The target was restriction endonuclease subunit S from Lactobacillales, or possibly one domain of it.

Target sequence: MDLPTLTISAGHGWLDQKERFSGNIAGKEQKNYTLLTRGELSYNHGNSKLAKYGAVFQLNDFEEALVPKVYHSFKMVNGNSGLFIEYLFSTKLPDKELRKLISSGARMDGLLNITYNDFVTINLTIPRNKEEQIAIGSFFQELDQLITLQQRELELMRL

Starting minibinder sequence: MNLDEILSILEKHKFSKRIRKYFFFVLAPVLEEDDDDDDDDDETEVERFLRLLKKFKERFWDAITLAGLQRSQ

Co-folded model of the target and the binder:
């Protein structure tokens, strides 16, 4: 099965680039991509209007995918929920911590100067109960889907 | 459109009794405020439901995060 190539859009989440690379080119890793597996997350530290300090999304729709190597890709440890973490970043609550990693007001063109080692040091407050993390993340994901459906229905009424 | 859709989402998830209490504690005031709000003559049912959902989502998240912060201390 060929591996999809995905990028992160702050507004849309994972975007399929429609490029595919065979799993049989094992050992011929694409120089600009890294492998991400279901459940793992990527932080795109590109600045945008919707995500001033970048965006974080968990891979769910594919068992494996190729993502840009420049992203900071990571996995959750100790049973913590990646779905909860994705939602937490979507609320912009971690932006306070991310801002601390940028030493000046100057920004690189389209890409924040936040290293992987710096990113993994941010302090986040999360529920101790892992099942509670999962339930919260899933609940808010469904709420966001419902909100999106209502917004699309409203926009169709205007056409 | 009403609270049945929000309740359906709650039923799908195995929240603790404490979190379920926060859910209803947040929801009731949101619904009461909506019933008392008579200032917008042109709001459709879809627009009203959307406003209600966003208000509830924000307040429920705040309730959960406040509880989490207290427990982490």
């Amino acid at each position: 099965m060929d591996l999809p190539t995905l990028t992160i859009s702050a507004g849309h989440g994972w975007l399929d680039q429609k490029e595919r690379f065979s799993g049989n080119i094992a050992g011929k890793e694409q120089k600009n991509y890294t492998l991400l597996t279901r459940g793992e997350l990527s932080y795109n530290h590109g600045n945008s209007k919707l995500a001033k300090y970048g965006a974080v999304f968990q891979l769910n729709d594919f068992e494996e995918a190729l993502v840009p190597k420049v992203y900071h890709s990571f996995k959750m440890v100790n049973g913590n929920s990646g779905l909860f973490i994705e939602y937490l970043f979507s609320t912009k609550l971690p932006d306070k911590e991310l801002r601390k990693l940028i030493s000046s007001g100057a920004r690189m063109d389209g890409l924040l100067n936040i290293t992987y080692n710096d990113f993994v040091t941010i302090n986040l407050t999360i529920p101790r109960n892992k099942e509670e993390q999962i339930a919260i993340g899933s609940f808010f994901q469904e709420l966001d889907q419902l909100i999106t459906l209502q917004q699309r229905e409203l926009e169709l009424m205007r056409l | 459109m009403n609270l049945d859709e929000i309740l359906s989402i709650l039923e799908k998830h195995k929240f603790s009794k404490r979190i379920r209490k926060y859910f209803f504690f947040v929801l009731a005031p949101v619904l009461e405020e909506d019933d008392d709000d008579d200032d917008d003559d042109d709001e459709t049912e879809v627009e009203r439901f959307l406003r209600l959902l966003k208000k509830f989502k924000e307040r429920f998240w705040d309730a959960i995060t406040l509880a989490g912060l207290q427990r982490s201390q």

All structures and binding changes described here were computed, not measured in the lab.

The first trial introduced W61F and T65H into the binder's third helix. Predicted binding was far worse than for the starting design, which remained the current lead. W61 had rested against the target's F84, Y87, L88, T91, L93 and F140, whereas T65 had made no consistent contact. The mutant could not be placed reliably, so its contacts were unknown. A smaller ring may have underfilled this largely hydrophobic patch, although the two mutations were not tested separately.

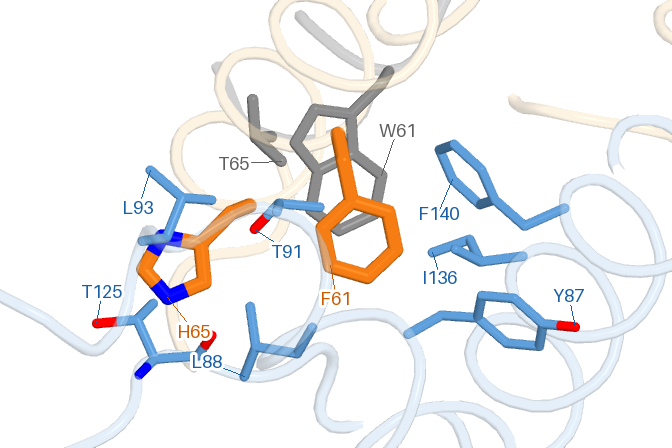
W61F and T65H near the target's Y87, L93 and F140, with old side chains in gray, new ones in orange and target residues in blue. In every panel, a dashed line is a polar contact in that particular model; the discussion ignores those that don't recur across predictions.

The second trial combined K54N, K57L and L69S. Frankly, this mutant looked like a large step backward in predicted binding, and it was dropped. Binder residues K54 and L69 had touched the target's I147 and T125, respectively. K57 had done two jobs, lying against the target's Y87, F140 and L143 while forming a salt bridge with D144. Leucine cannot supply that charge, which may have mattered, but no dependable pose emerged to show it.

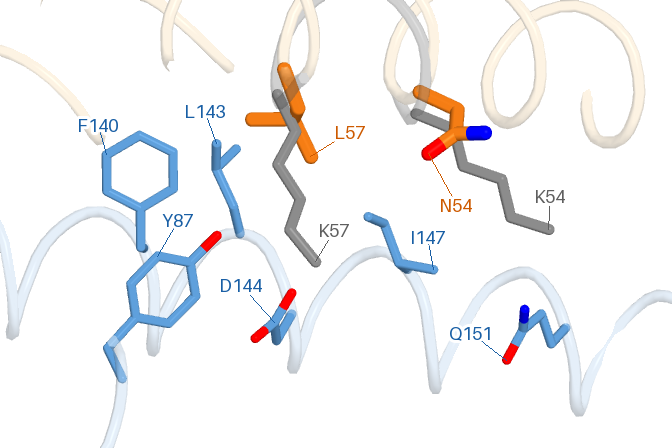
K57L and K54N, overlaid on the earlier design's pose, near the target's Y87, F140, D144 and I147.

With I19L, K54L and G68I in place, the binder of the third trial was predicted to outperform the current lead, and all three mutations were carried forward. G68 had only grazed the target's T125, but isoleucine reached T125, I126 and P127. In the second helix, L19 kept the contact with the target's E132 and added I136, while L54 met I147 as the lysine had. The binder's H13 also traded a hydrogen bond to the backbone of target F139 for one to E142. Giving position 68 a hydrophobic side chain, which also suits a helix better than glycine, was a plausible source of the gain, though not a proven one.

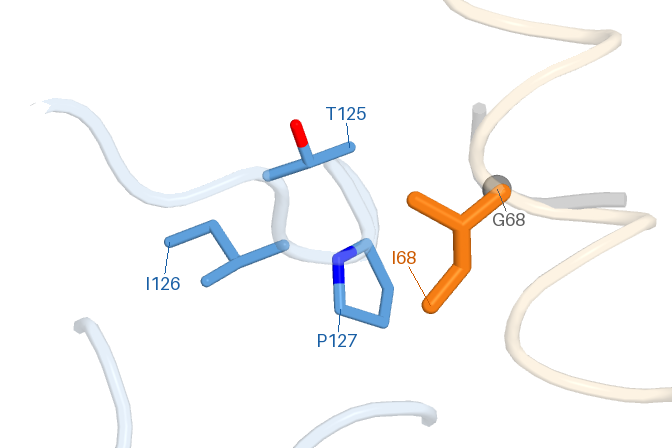
G68I beside the target's T125, I126 and P127.

In the fourth trial, L50Q and L53Y were predicted to weaken binding sharply, and neither was kept. The binder's L50 had lain against the target's I147, Q150 and Q151, and L53 against L146 and I147. No convincing complex was obtained for the mutant. A polar amide and a bulky phenol may have been poor substitutes for two leucines fitted along a target helix.

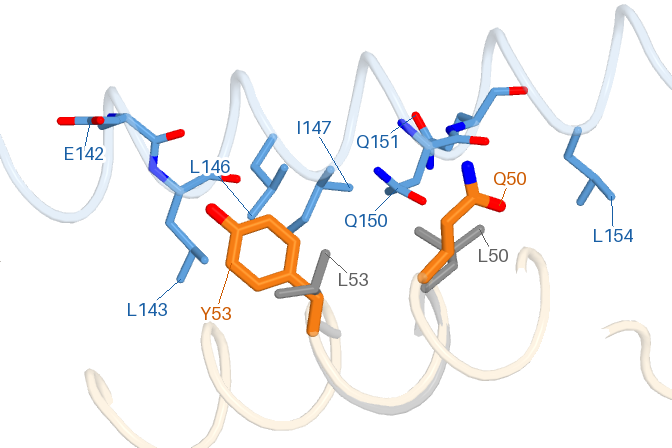
L53Y and L50Q, overlaid on the earlier design's pose, near the target's L146, I147, Q150 and Q151.

The fifth trial paired L19K with F49S. Our model estimated that binding was essentially unchanged, so the current lead stayed. K19 gave up leucine's packing against the target's E132 and I136 but formed a salt bridge with E132. S49 exchanged packing against the target's L146 and Q150 for a hydrogen bond to Q150. Elsewhere, the binder's R71 gained a salt bridge to E132 as R18 lost one. The new polar interactions may have roughly offset the lost packing, a reminder that an added salt bridge need not bring a net gain.

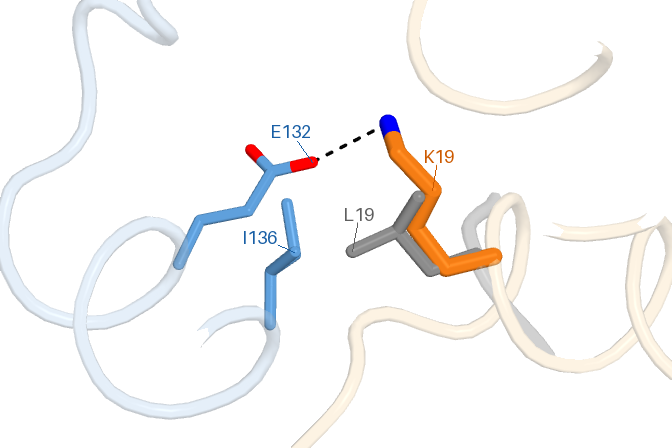
L19K beside the target's E132 and I136.

The sixth trial brought together E5T, F23L and F49D. The mutant's expected binding fell far below that of the current lead, and it was set aside without a trustworthy pose. The binder's E5 had touched the target's L146, F23 had touched F139, and F49 had touched L146 and Q150. Since serine had been tolerated at position 49, losing that ring seemed an incomplete explanation. A charge near the target's L146, or the shorter side chains at positions 5 and 23, could have been responsible.

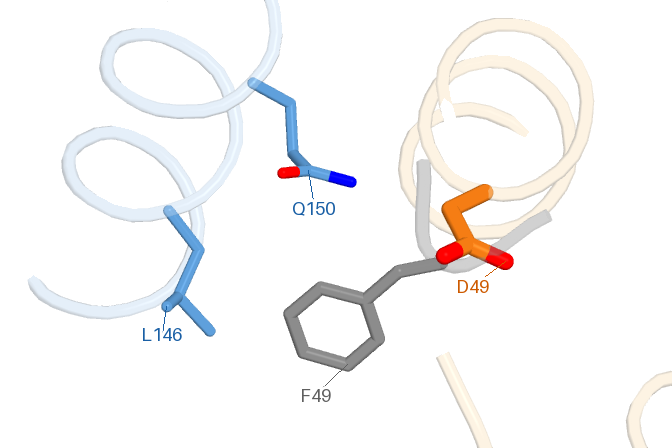
F49D beside the target's L146 and Q150.

The seventh trial tested H13Y, F49L and K57N. In the prediction, this variant looked like a major setback, and it was not retained. From a binder loop, H13 had hydrogen-bonded to the target's S138 and E142 and leaned on S138 and F139. The longer tyrosine would be unlikely to reproduce that geometry. N57 could not form lysine's salt bridge with the target's D144, and L49 offered less surface to L146 and Q150. With the mutant's placement uncertain, these remained possible explanations only.

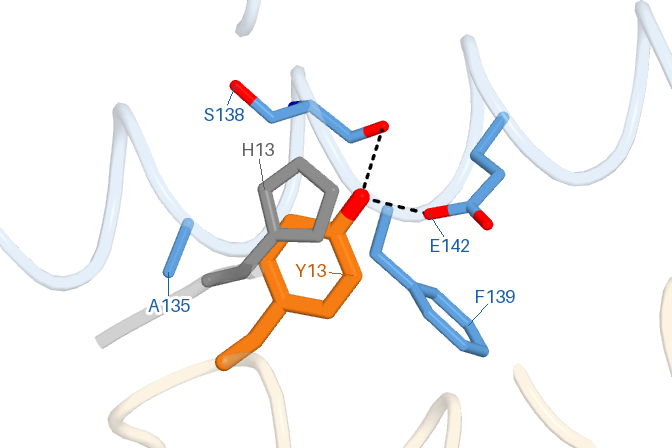
H13Y near the target's A135, S138, F139 and E142.

Carrying L54F and T65H, the binder of the eighth trial surpassed the current lead in predicted binding and replaced it. F54 met the target's I147 as leucine had, but with a broader side chain. T65 had hardly reached the target's L93, whereas H65 settled against it. The binder's F15 also gained contact with the target's I136, and R71 took over from R18 in pairing with E132. Either new ring could have helped. Histidine was evidently acceptable at position 65 here, which pointed to W61F as the likelier problem in the first trial.

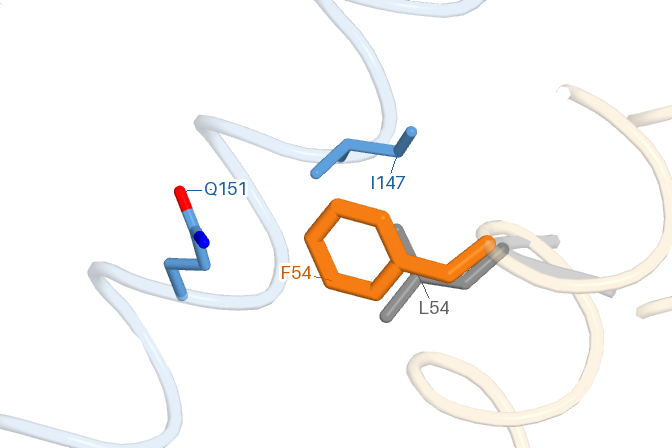
L54F near the target's I147 and Q151.

In the ninth trial, W61F and H65S greatly reduced predicted binding and were discarded. F61 still touched the target's Y87, T91 and F140 and picked up S90, but it lost F84, L88 and L93. S65 only brushed the target's Y87, T91 and L93, where histidine had packed against L93. Nearby contacts rearranged too, with the binder's K57 leaving target Y87 and I68 leaving I126. Shrinking both side chains apparently left the hydrophobic surface around the target's L93 poorly covered.

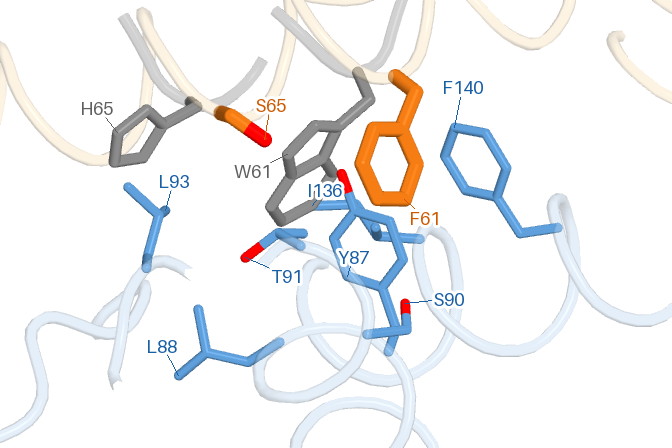
W61F and H65S near the target's Y87, L88, S90, T91, L93 and F140.

The tenth trial introduced E47V and L50I. By our model's estimate they boosted binding, and this variant became the current lead. V47 kept the contact with the target's L154 but lost glutamate's salt bridge to R158. The binder's E43, one helical turn away, took up that bridge and also packed against L154 and R158. I50 retained the target's Q150 and Q151 while losing I147. The mutated residues gained no new partners, so their contacts alone did not explain the gain. Valine may have suited the neighboring leucine better while E43 preserved the charge pairing.

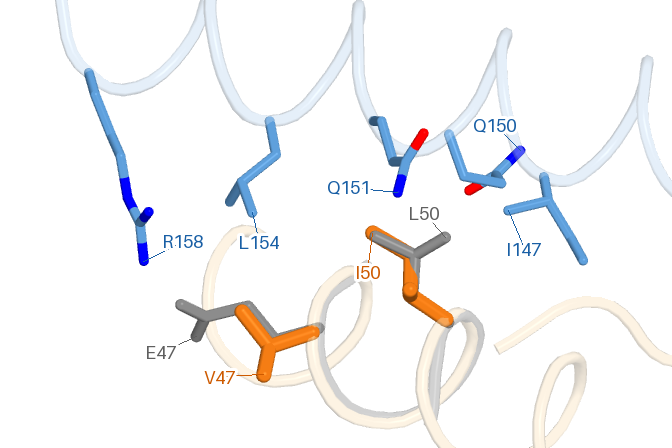
L50I and E47V near the target's I147, Q150, Q151, L154 and R158.

The eleventh trial combined K57S, F60M and R71I. Computed binding to the target was much poorer than the current lead's, and the mutations were rejected. They removed the side chains behind the binder's salt bridges from K57 to target D144 and from R71 to target E132. They also replaced the ring of F60, which had rested on the target's F139 and F140, with a flexible chain. Any of these losses could have contributed, and the model found no reliable arrangement that might distinguish them.

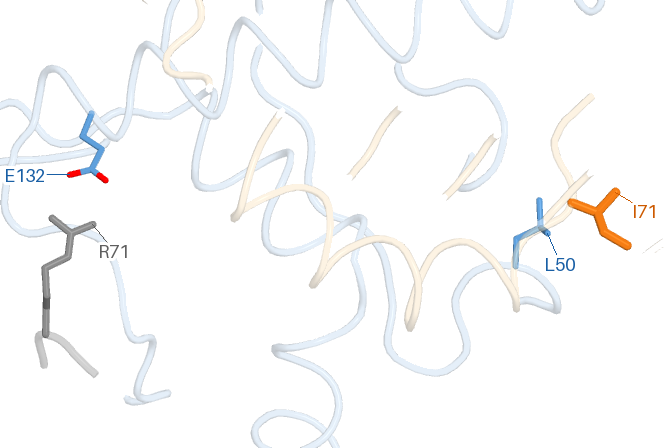
R71I, overlaid on the earlier design's pose, with the target's L50 and E132.

The twelfth trial tested I50L, F60K and S72I. This mutant appeared to be a long way behind in predicted binding, with no well-defined pose, and the current lead stood. Leucine at binder position 50, beside the target's Q150 and Q151, had served in earlier leads, and S72 had scarcely touched the target's T125. Suspicion therefore fell mainly on F60K, which put a charged residue where a ring had met the target's F139 and F140.

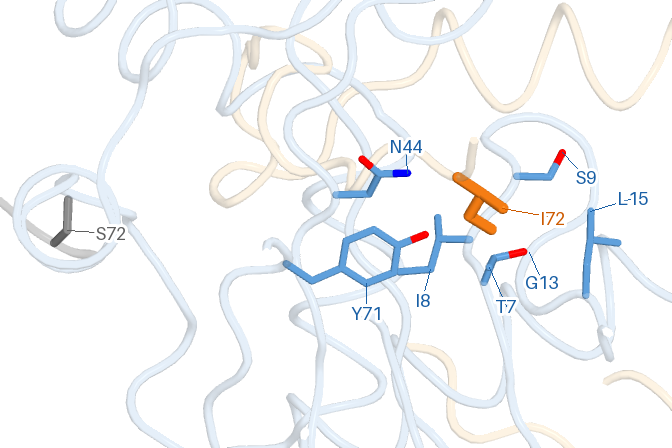
S72I, overlaid on the earlier design's pose, with target residues including T7, I8, S9, N44 and Y71.

With K12R and W61F installed, the binder of the thirteenth trial was expected to underperform the current lead and was not adopted. R12 preserved lysine's salt bridge to the target's E142. F61 kept the target's Y87, L88, T91, L93 and F140 but no longer reached F84. The shorter reach of the ring was the more visible loss, although an effect of the arginine could not be excluded.

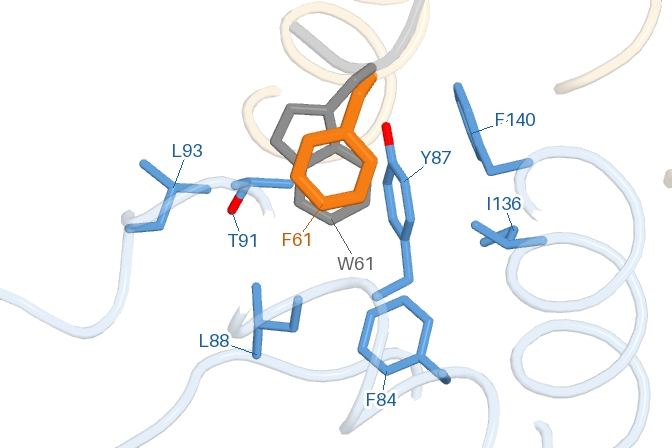
W61F among the target's F84, Y87, L88, T91, L93 and F140.

In the fourteenth trial, I9V and W61F weakened modelled binding severely and were left behind. In the binder's first helix, I9 had touched the target's F139, E142, L143 and L146, but the shorter valine lost L143 and L146. F61 lost the target's F84 and L88, and the binder shifted on the target. Trimming hydrophobic side chains on two helices at once may have loosened the overall fit.

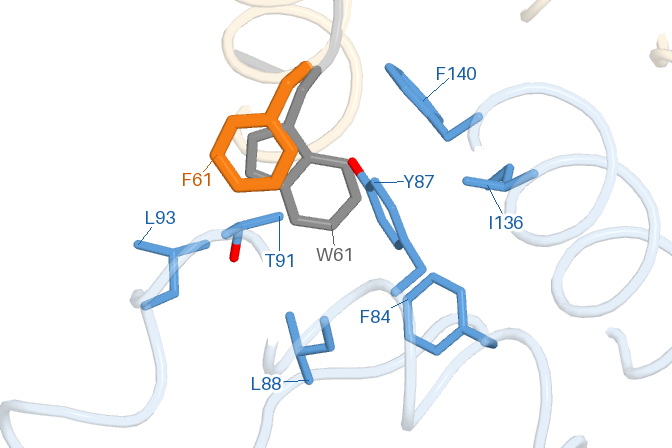
W61F with the target's F84, Y87, L88, T91, L93 and F140.

The fifteenth trial paired F15L with W61F. The model estimated that binding diminished, so the current lead was unchanged. In the binder's loop, L15 maintained phenylalanine's contacts with the target's A135, I136 and F139. F61 again failed to reach the target's F84 and L88. W61F was never tested alone, but its poor showing with different partners suggested that this patch needed tryptophan's larger ring system.

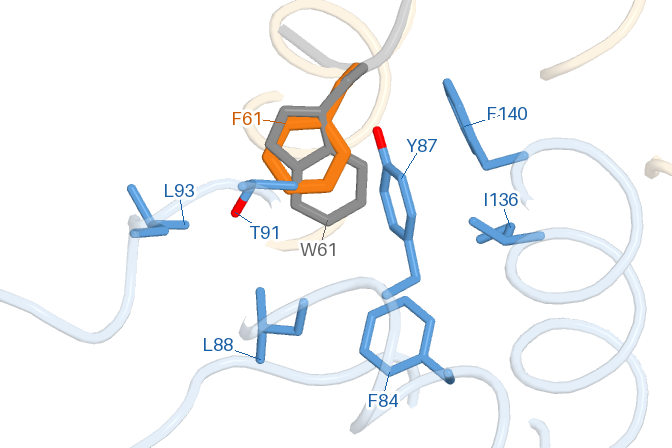
W61F near target residues F84, Y87, L88, L93, I136 and F140.

The sixteenth trial introduced K12R, H13F and I68L. Predicted binding was weaker than that of the current lead, and none was kept. R12 again held the salt bridge to the target's E142. F13 lay against the target's S138, F139 and E142 but could not make histidine's hydrogen bonds. L68 retained the target's P127 while losing T125 and I126. Both the missing hydrogen bonds and the differently branched side chain at position 68 were plausible costs.

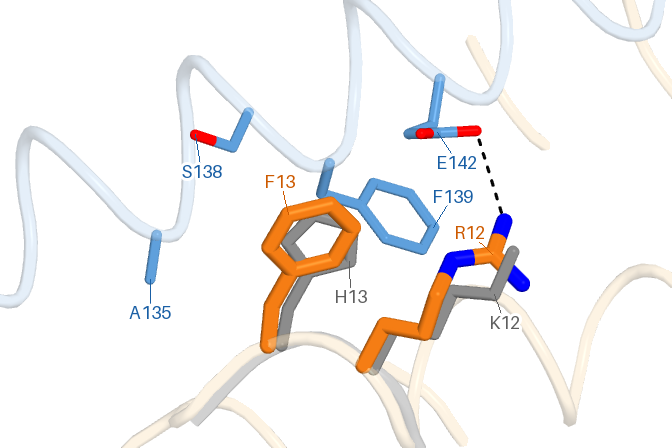
H13F and K12R near the target's A135, S138, F139 and E142.

The best design overall came from the tenth trial. It differed from the start by I19L, E47V, L50I, K54F, T65H and G68I, and it was predicted to bind far better, with a confidently modelled interface.

Final sequence: MNLDEILSILEKHKFSKRLRKYFFFVLAPVLEEDDDDDDDDDETEVVRFIRLLFKFKERFWDAIHLAILQRSQ

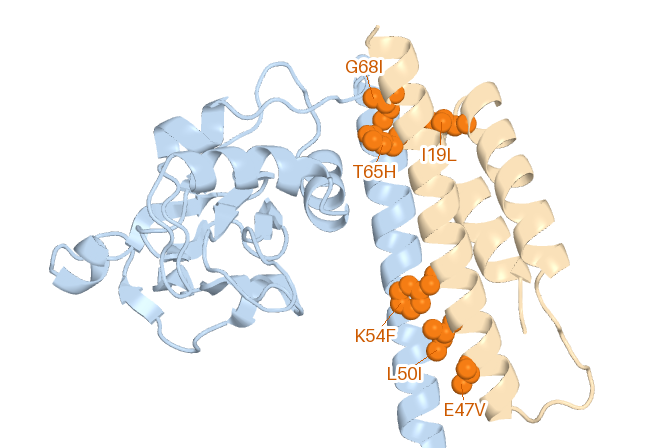
The final complex, with the target in pale blue, the binder in pale orange and side chains that differ from the start as orange spheres.

For this target, the predictions favored broad hydrophobic coverage, mostly from the binder's third helix. That meant tryptophan at position 61 against the target's patch around F84, Y87, L88 and L93, phenylalanine at 60 against F139 and F140, and isoleucine at 68 against the T125 to P127 loop. The best design also placed H65 on target L93, and nonpolar side chains at positions 9, 47, 50, 53 and 54 along the target helix running from F139 to L154. Around this core, the predictions favored the binder's H13 for hydrogen bonds to target S138 and E142, and K57 for both packing and a salt bridge to D144. Binder residues K12, E43 and R71 paired with the target's E142, R158 and E132, respectively.

Binder positions 19 and 49 tolerated one joint polar substitution, without benefit. The changes to avoid, judging from mutations that were always tested in combination, were shrinking W61 or I9, replacing K57 or F60, exchanging H13 for a larger aromatic residue, and putting polar groups at positions 50 and 53.